Interviewer: The target is a bacterial carbonic anhydrase, with this sequence: MSKNLLWDTALAKLKAGNDRFVNEQAEGKKQAMDRRQELTKGQAPWAIILSCADSRVVPELAFDTGLGELFVIRVAGNIANTSTIASIEYAVAHLDVNLIVVMGHESCGAVTAAMAEGDAESNNLKHLLDYIQPALSACPNCQDVNEVVKKNAELTAEALAANSSIIQNEIQNGELKVFSAYYNLSDGHVDFFEEA

The starting nanobody, numbered sequentially along its chain, is: QVQLVESVGGLVQPGDSLRLSCAASGPGILLMAMAWFRQVPGKEREFVSHIEVDGSTNYADSVEGRFTISRDSAKRTVYLQMNTLAPEDTAAYYCAALKQDGDPDNPEERVQSWGQGTLVTVSS

The two are predicted to dock like this:
């Protein structure tokens, strides 16, 4: 079987879609019944997005993509735990996706919560916030929540390869790339950072 | 790419305490579990303890109640506090970085990187 889009072509498509979103020129393609029927035979997404679950951050909208184009994992704080890593591994190994983007966002509530003093309200929340705590440790001079947000996305992107032989092998053979990114709530622009 | 360096071990008496540390560096280390293993010369390496990213810990039966694992993410260091040491604790101790997934019955499968090891001798 032919491989999916090369990672650099996929990245260019994300940037072009985000440019349309920012400029209010979204095309809104691949959302109708004929696309739904086409997808009953399978999916072939060309990028993986690990994003926050924040209701203001919707990757398919921000990148002007339709049904079946992105493999999206959303969790508060865009963290890399066993389940989110496994979801990414599935797309890499079984769907041949060559691009992963870990996308934090401006004013992330989960990062704000991790920066707050006091105990988490539940063990489930503690687990979630503990995956963000390393960003605070790696950024001791960060005053702004958004600096911590960017550090969190960066460390999370690095953690994917460190915690996954599947992901690491595909990076080493030159097939797969992982980027961290930052979504600006104010204008919808996504800043992409150097590959991890 | 992850690198782990254990502190110098030592020679101690039965009943003594000793604290080992492991300096950890490299990409992804802060979002990995950390562990200690040990090996008596001529025997297979055995699990001692691990600490997960969320702070939860697990111990081998032979050390539970006597040993405590902890980590300081700001200093990028994991510790093993060893109390009430006995001659049976004499071994080379290894720090390890663990992937988040693996076979729970074979903790060595989780190991991504090993330290060089440090010798702890408890006189008999």
């Amino acid at each position: 079987m032919s491989k999916n889009l090369l990672w650099d072509t996929a990245l260019a498509k994300l940037k072009a879609g985000n440019d349309r979103f920012v400029n209010e020129q979204a095309e809104g393609k691949k959302q109708a019944m004929d696309r739904r029927q086409e997808l009953t035979k399978g999916q072939a997404p060309w990028a993986i997005i690990l994003s926050c679950a924040d209701s203001r951050v919707v990757p398919e909208l921000a990148f002007d993509t339709g049904l079946g184009e992105l493999f999206v994992i959303r969790v508060a704080g865009n963290i890399a735990n066993t389940s989110t890593i496994a979801s990414i591994e599935y797309a890499v190994a079984h769907l041949d996706v060559n691009l992963i983007v870990v996308m934090g966002h401006e004013s992330c509530g989960a990062v704000t919560a991790a920066m707050a003093e006091g105990d988490a309200e539940s063990n489930n929340l503690k687990h979630l916030l503990d995956y963000i705590q390393p960003a605070l440790s790696a950024c001791p001079n960060c005053q702004d929540v958004n600096e911590v947000v960017k550090k969190n996305a960066e460390l999370t992107a690095e953690a994917l390869a460190a915690n996954s032989s599947i992901i690491q092998n595909e990076i080493q053979n030159g097939e797969l790339k992982v980027f961290s990114a930052y979504y600006n709530l104010s204008d919808g622009h996504v800043d992409f950072f150097e590959e991890a | 790419q992850v690198q782990l360096v254990e502190s110098v071990g030592g020679l101690v008496q039965p009943g003594d305490s000793l604290r080992l540390s492991c300096a950890a560096s490299g990409p992804g280390i802060l979002l990995m579990a950390m562990a200690w293993f040990r090996q008596v010369p001529g025997k297979e390496r055995e699990f001692v303890s691990h600490i997960e990213v969320d702070g939860s810990t697990n111990y081998a039966d032979s050390v539970e109640g006597r040993f405590t694992i902890s980590r300081d993410s700001a200093k990028r260091t994991v510790y093993l506090q060893m109390n009430t040491l006995a001659p049976e604790d004499t071994a080379a101790y290894y720090c390890a970085a663990l992937k988040q997934d693996g076979d729970p019955d074979n903790p060595e499968e989780r190991v991504q990187s090993w330290g060089q090891g440090t010798l702890v001798t408890v006189s008999s």

Designer: Every structure and outcome here is a prediction, with no measured affinity behind it.

Interviewer: What happens with K99→Y and D101→R, in the nanobody's CDR3?

Designer: The modelled interaction gets weaker. Y99 still touches the target's N163 but lacks the lysine's hydrogen bond to S165. R101 removes a negative charge near the target's E89, yet rests against T82 without forming a salt bridge. The binder's D54 also gains contact with the target's D130. The lost hydrogen bond may matter, but either replacement could be responsible. The starting design remains the current lead.

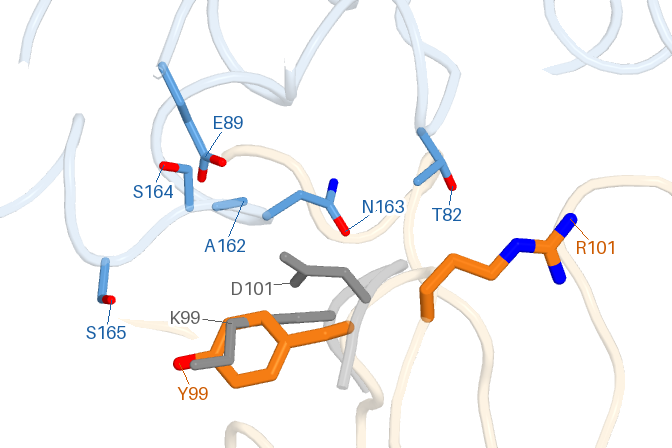
K99→Y and D101→R near target T82, E89, N163 and S165, with old side chains gray, new ones orange and target residues blue. Each close-up shows one of several predicted models, with close polar atoms joined by dashes; some don't hold up in repeat predictions, and the text doesn't count them.

Interviewer: What about M32→Q in CDR1?

Designer: It is predicted to destabilize the complex greatly. Methionine lies against the target's A162, whereas the mutant has no reliable placement. Glutamine is similar in length but polar, so I infer that this spot prefers a flexible, nonpolar side chain.

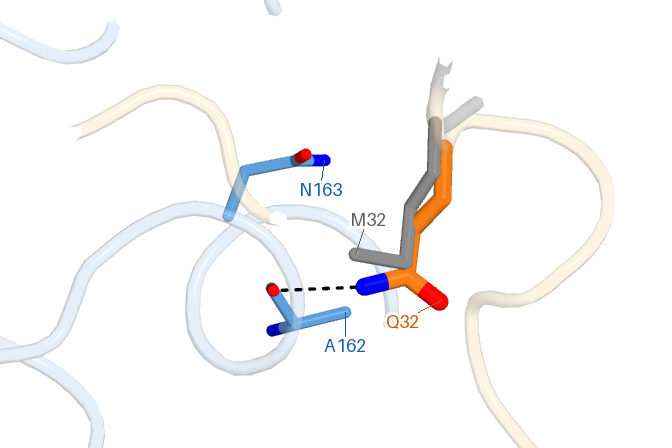
M32→Q beside target A162 and N163.

Interviewer: And Q100→I in CDR3?

Designer: The modelled interface improves, and this mutant becomes the current lead. Glutamine's hydrogen bonds to the backbone of target A80 and T82 go, as does its contact with Y131. Isoleucine reaches the target's I85, still touches N81 and N163, and keeps the backbone hydrogen bond to N163. The binder's D54 also meets target D130. Glutamine's side-chain bonds seem dispensable, perhaps because they barely repay the cost of shedding water and immobilizing a long side chain.

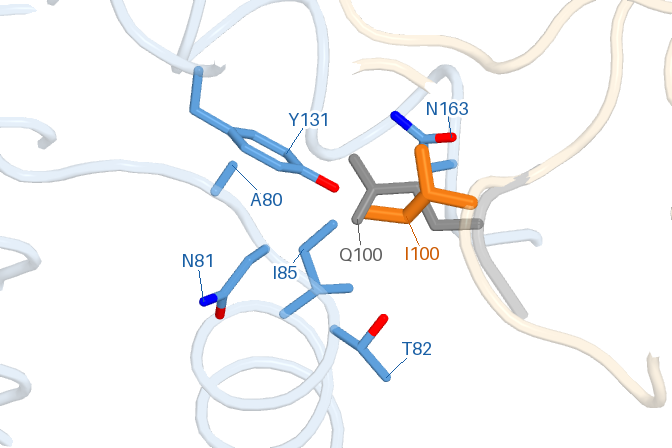
Q100→I among target A80, N81, T82, I85, Y131 and N163.

Interviewer: How do G28→K and L31→Y in CDR1 fare?

Designer: The modelled interaction gets much weaker, and the binder's position becomes uncertain. In the current lead, G28 grazes the target's E158, A159 and A162. L31 nestles among Y131, P134, L155 and A159, with its backbone hydrogen-bonded to N163. Both replacements add bulk, so either could crowd the target.

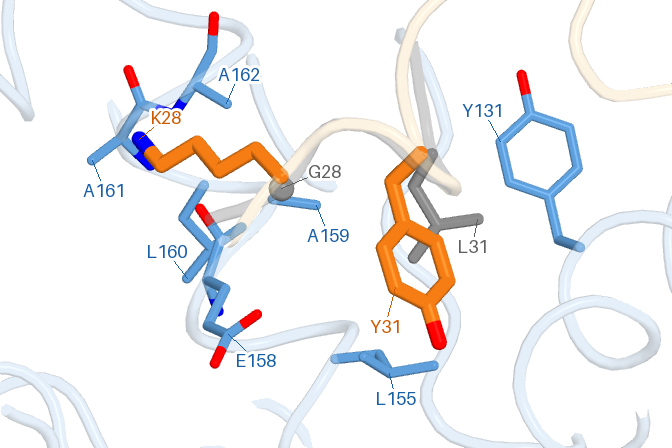
G28→K and L31→Y laid onto the earlier design's pose, near target Y131, L155, E158, A159 and A162.

Interviewer: What does R110→Y in CDR3 do?

Designer: It is predicted to be very harmful, leaving no dependable binding arrangement. R110 has no lasting contact with the target, so the contacts don't explain this. It might support the loop's shape, but that is conjecture.

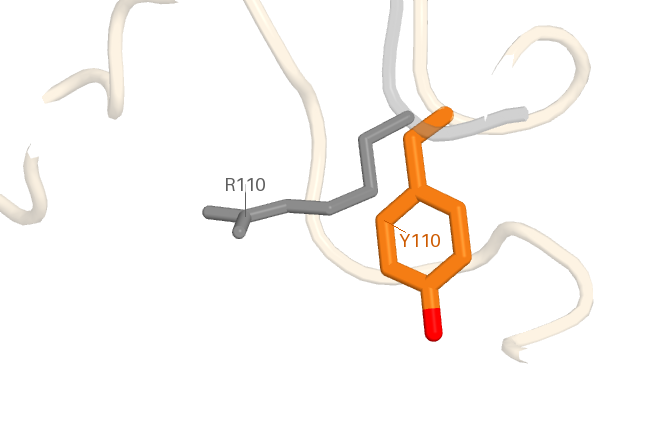
R110→Y, with no target residue close enough to be drawn.

Interviewer: And in CDR2, D54→R?

Designer: The modelled interface deteriorates sharply. Aspartate hydrogen-bonds to the target's H127, bonds to K126 through its own backbone, and touches D130. Arginine makes a salt bridge with D130 and lies along H127 and Y131, but both hydrogen bonds disappear. The aspartate's close fit appears to be worth more than an attractive charge pair.

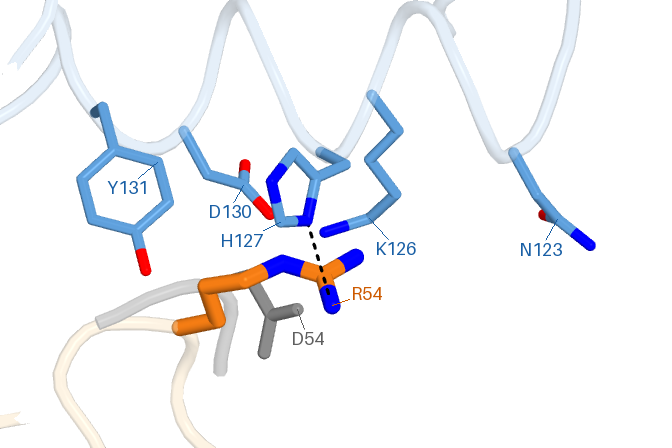
D54→R beside target K126, H127, D130 and Y131.

Interviewer: Suppose the mutant carries D54→N and K99→H.

Designer: That is predicted to destabilize the complex severely. With no trustworthy pose, neither D54's bonds to target K126 and H127 nor K99's contact with N163 can be counted on. Asparagine keeps aspartate's size but drops its charge, while histidine is shorter than lysine and mostly neutral. Charge could matter at either position, and this pair cannot tell us which.

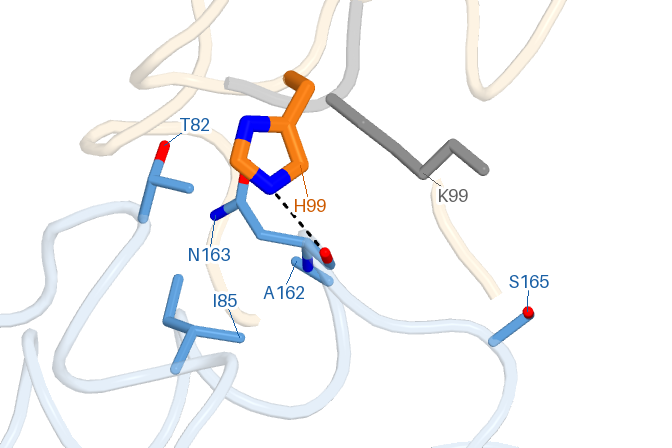
K99→H near target T82, I85, A162, N163 and S165.

Interviewer: What comes of I29→V in CDR1 with I100→S in CDR3?

Designer: The modelled interaction gets stronger, so both enter the current lead. Residue 29 has no persistent target contact before or after. Serine gives up isoleucine's contacts with target N81 and I85 but adds hydrogen bonding to the backbone of N163. The binder's D101 now bonds to the backbone of target S165, though it again sits near the like-charged E89, and D54 leaves target D130. A small polar residue plausibly lets CDR3 settle against the target's backbone, but V29 may contribute indirectly.

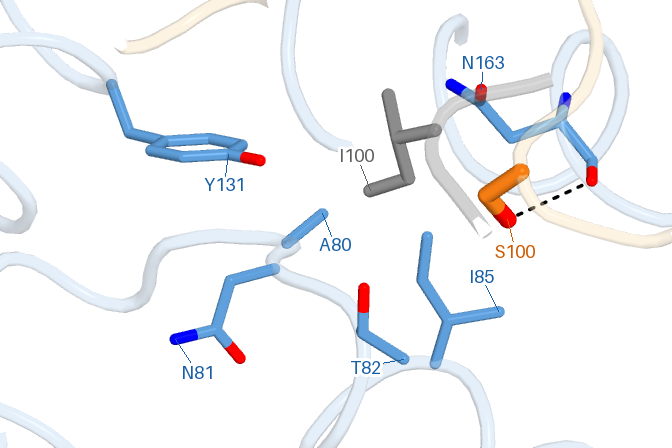
I100→S among target N81, T82, I85, Y131 and N163.

Interviewer: How does G28→F behave in CDR1?

Designer: It is predicted to be strongly harmful, and the binder has no well-defined placement. In the current lead, G28's backbone hydrogen-bonds to the target's E158. Glycine allows a close approach and unusual backbone angles, and a phenyl ring probably interferes with one or both.

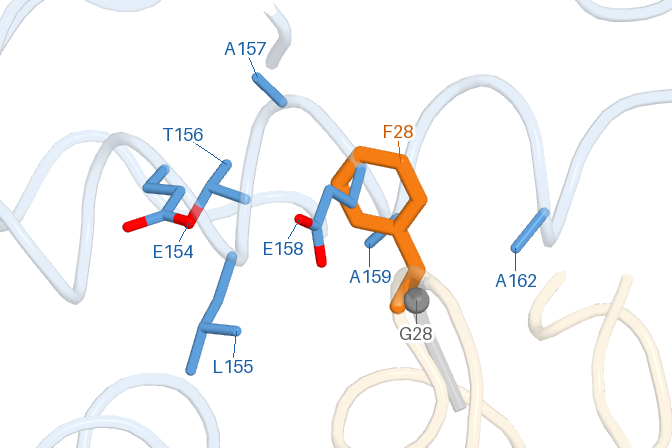
G28→F laid onto the earlier design's pose, near target L155, E158, A159 and A162.

Interviewer: And M32→S together with K99→S?

Designer: The modelled interface deteriorates badly, with no credible pose. Serine is probably too short to reproduce either M32's contact with target A162 or K99's contact with N163 and hydrogen bond to S165. This agrees with the glutamine result at 32, although the blame could be shared.

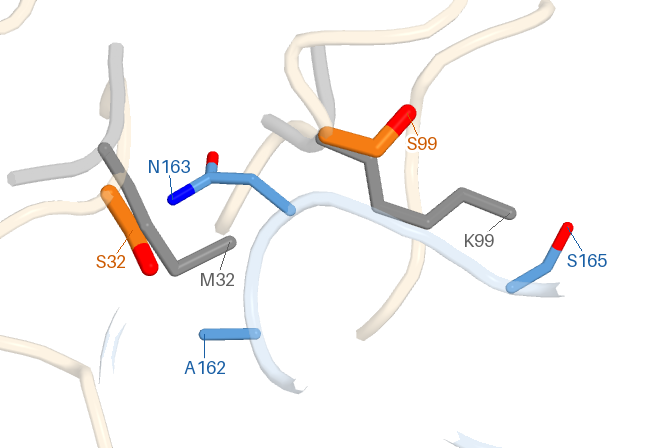
M32→S and K99→S beside target A162, N163 and S165.

Interviewer: What about G28→H with Q112→Y in CDR3?

Designer: The modelled interaction becomes far weaker, and the docking is uncertain. Histidine puts a ring where G28's backbone bonds to target E158, and tyrosine enlarges a residue that only brushes A162. The phenylalanine result makes me suspect position 28, but Y112 is not cleared.

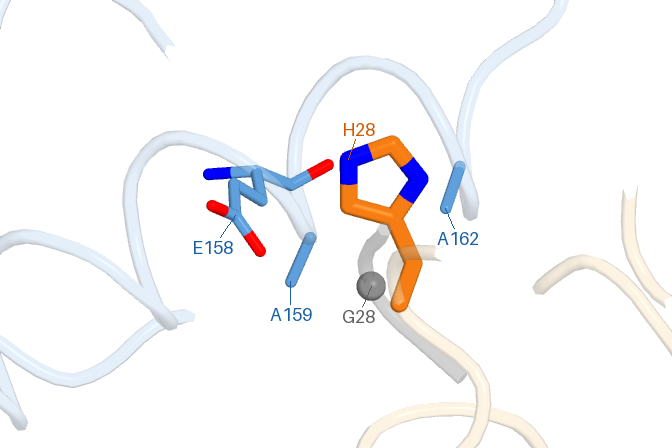
G28→H near target E158, A159 and A162.

Interviewer: What is the outcome of K99→R and E109→S, both in CDR3?

Designer: They are predicted to stabilize the complex, and both join the current lead. Arginine keeps the positive charge and the contact with target N163, but not lysine's hydrogen bond to S165, so that bond is evidently not essential. Residue 109 makes no steady contact in either form. The contacts don't account for the gain, and neither replacement can take sole credit.

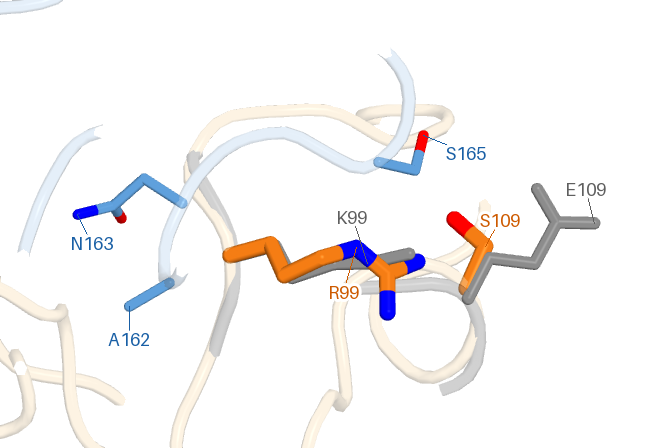
K99→R and E109→S, with target A162, N163 and S165.

Interviewer: Back in CDR1, what of L30→F and L31→G?

Designer: The modelled interface gets much worse, and no pose is convincing. L30 normally leans on the target's P134, while L31 fills the patch formed by Y131, P134, L155 and A159. Glycine would leave that patch empty and loosen the loop, and a ring next door may be unable to compensate.

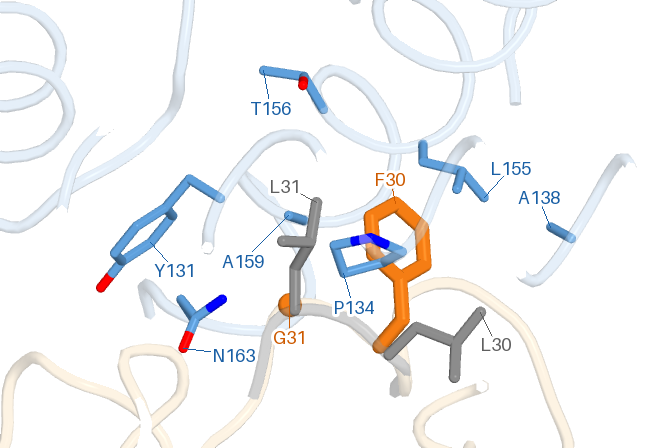
L30→F and L31→G laid onto the earlier design's pose, near target Y131, P134, L155 and A159.

Interviewer: And G28→Y with L30→V?

Designer: The pair is predicted to be highly harmful, with the binder's orientation left in doubt. Tyrosine adds bulk where glycine approaches target E158, and valine may fall short of P134, which leucine reaches. Since a ring at 28 is damaging by itself, this says little about valine.

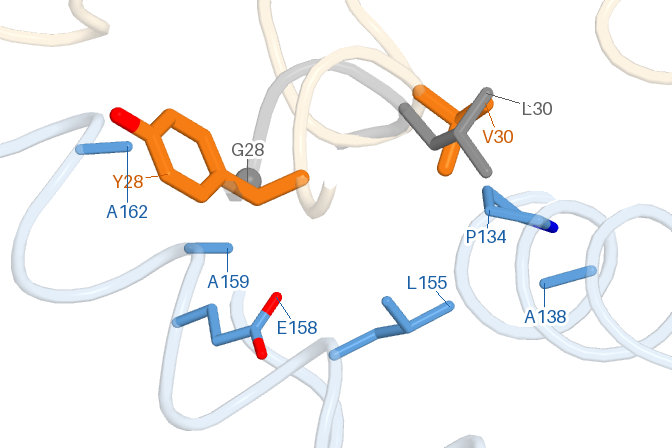
G28→Y and L30→V near target P134, L155, E158 and A159.

Interviewer: How do L31→M and M32→Y turn out?

Designer: They are predicted to destabilize the complex heavily, and the pose is unreliable. Methionine stays nonpolar but lacks leucine's branched shape against target Y131, P134, L155 and A159. Tyrosine brings a rigid ring to the contact with A162. Shape may matter as much as hydrophobicity, though the two effects can't be separated.

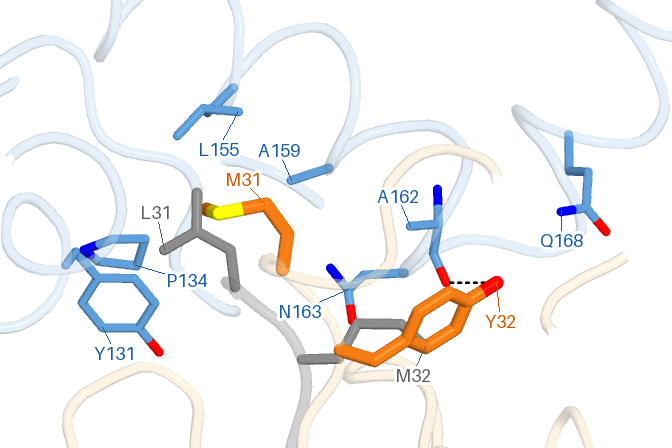
L31→M and M32→Y near target Y131, P134, L155, A159 and A162.

Interviewer: What happens with L30→A and L31→F?

Designer: The modelled interaction weakens greatly, without a dependable pose. Alanine probably gives up L30's contact with target P134, and phenylalanine may be too large for the space L31 occupies between Y131 and L155. Either could unseat the loop.

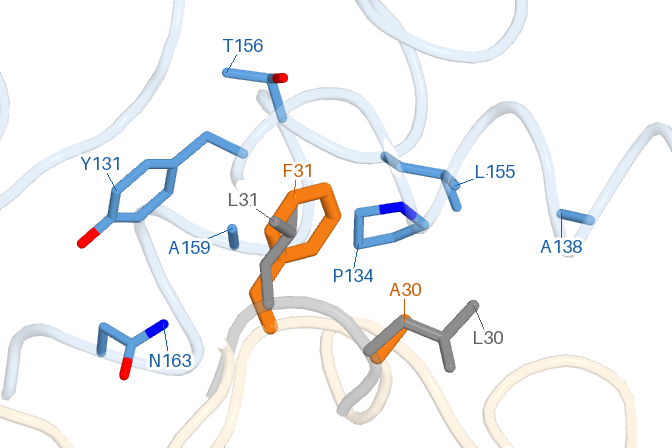
L30→A and L31→F near target Y131, P134, L155 and A159.

Interviewer: And R99→Q with S100→I in CDR3?

Designer: The modelled interface deteriorates. Q99 still touches target N163 and adds a hydrogen bond to the backbone of A162. I100 contacts N81, I85 and Y131 but loses serine's extra bonds to the N163 backbone. The binder's D101 loses its hydrogen bonds to target S165, and D54 shifts its packing from H127 to D130. I infer that the polar network outweighs the added nonpolar contact, though losing the charge at 99 may also count.

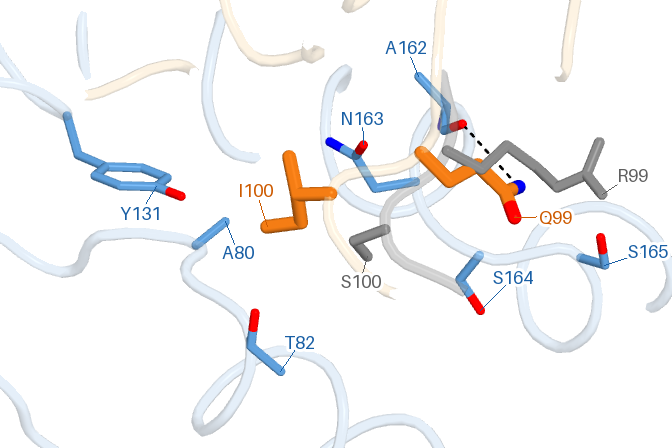
R99→Q and S100→I near target T82, Y131, A162, N163 and S165.

Interviewer: Which design comes out best overall?

Designer: The current lead, carrying I29→V, K99→R, Q100→S and E109→S. It is predicted to bind far better than the starting design, with a confidently modelled interface. Its sequence is: QVQLVESVGGLVQPGDSLRLSCAASGPGVLLMAMAWFRQVPGKEREFVSHIEVDGSTNYADSVEGRFTISRDSAKRTVYLQMNTLAPEDTAAYYCAALRSDGDPDNPESRVQSWGQGTLVTVSS

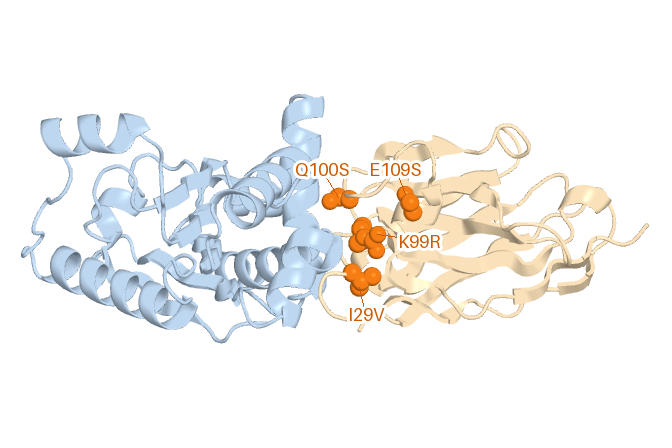
The whole final complex, with the target pale blue, the binder pale orange and side chains that differ from the start as orange spheres.

Interviewer: So what does this target want from a binder?

Designer: The predictions favor a close, largely nonpolar fit between CDR1 and the target's helices. That means P27 and a glycine at 28 against target E158, leucines at 30 and 31 on the patch around P134, and a flexible methionine at 32 against A162. The leucines are only ever replaced alongside another residue, so their individual roles are less certain. In CDR2, the predictions favor aspartate at 54 by target K126 and H127, while V53 covers Y131.

In CDR3, they favor a small hydrogen-bonding serine at 100 against the backbone of target N163, with D101 bonding to S165 despite the nearby E89. A long, positive residue at 99 also appears suitable, although it is never tested alone.

They argue against bulk at 28, polar residues at 32, reshaping the leucine pair, and trading D54's hydrogen bonds for an arginine salt bridge. R110 is also best kept, even though it makes no steady contact with the target.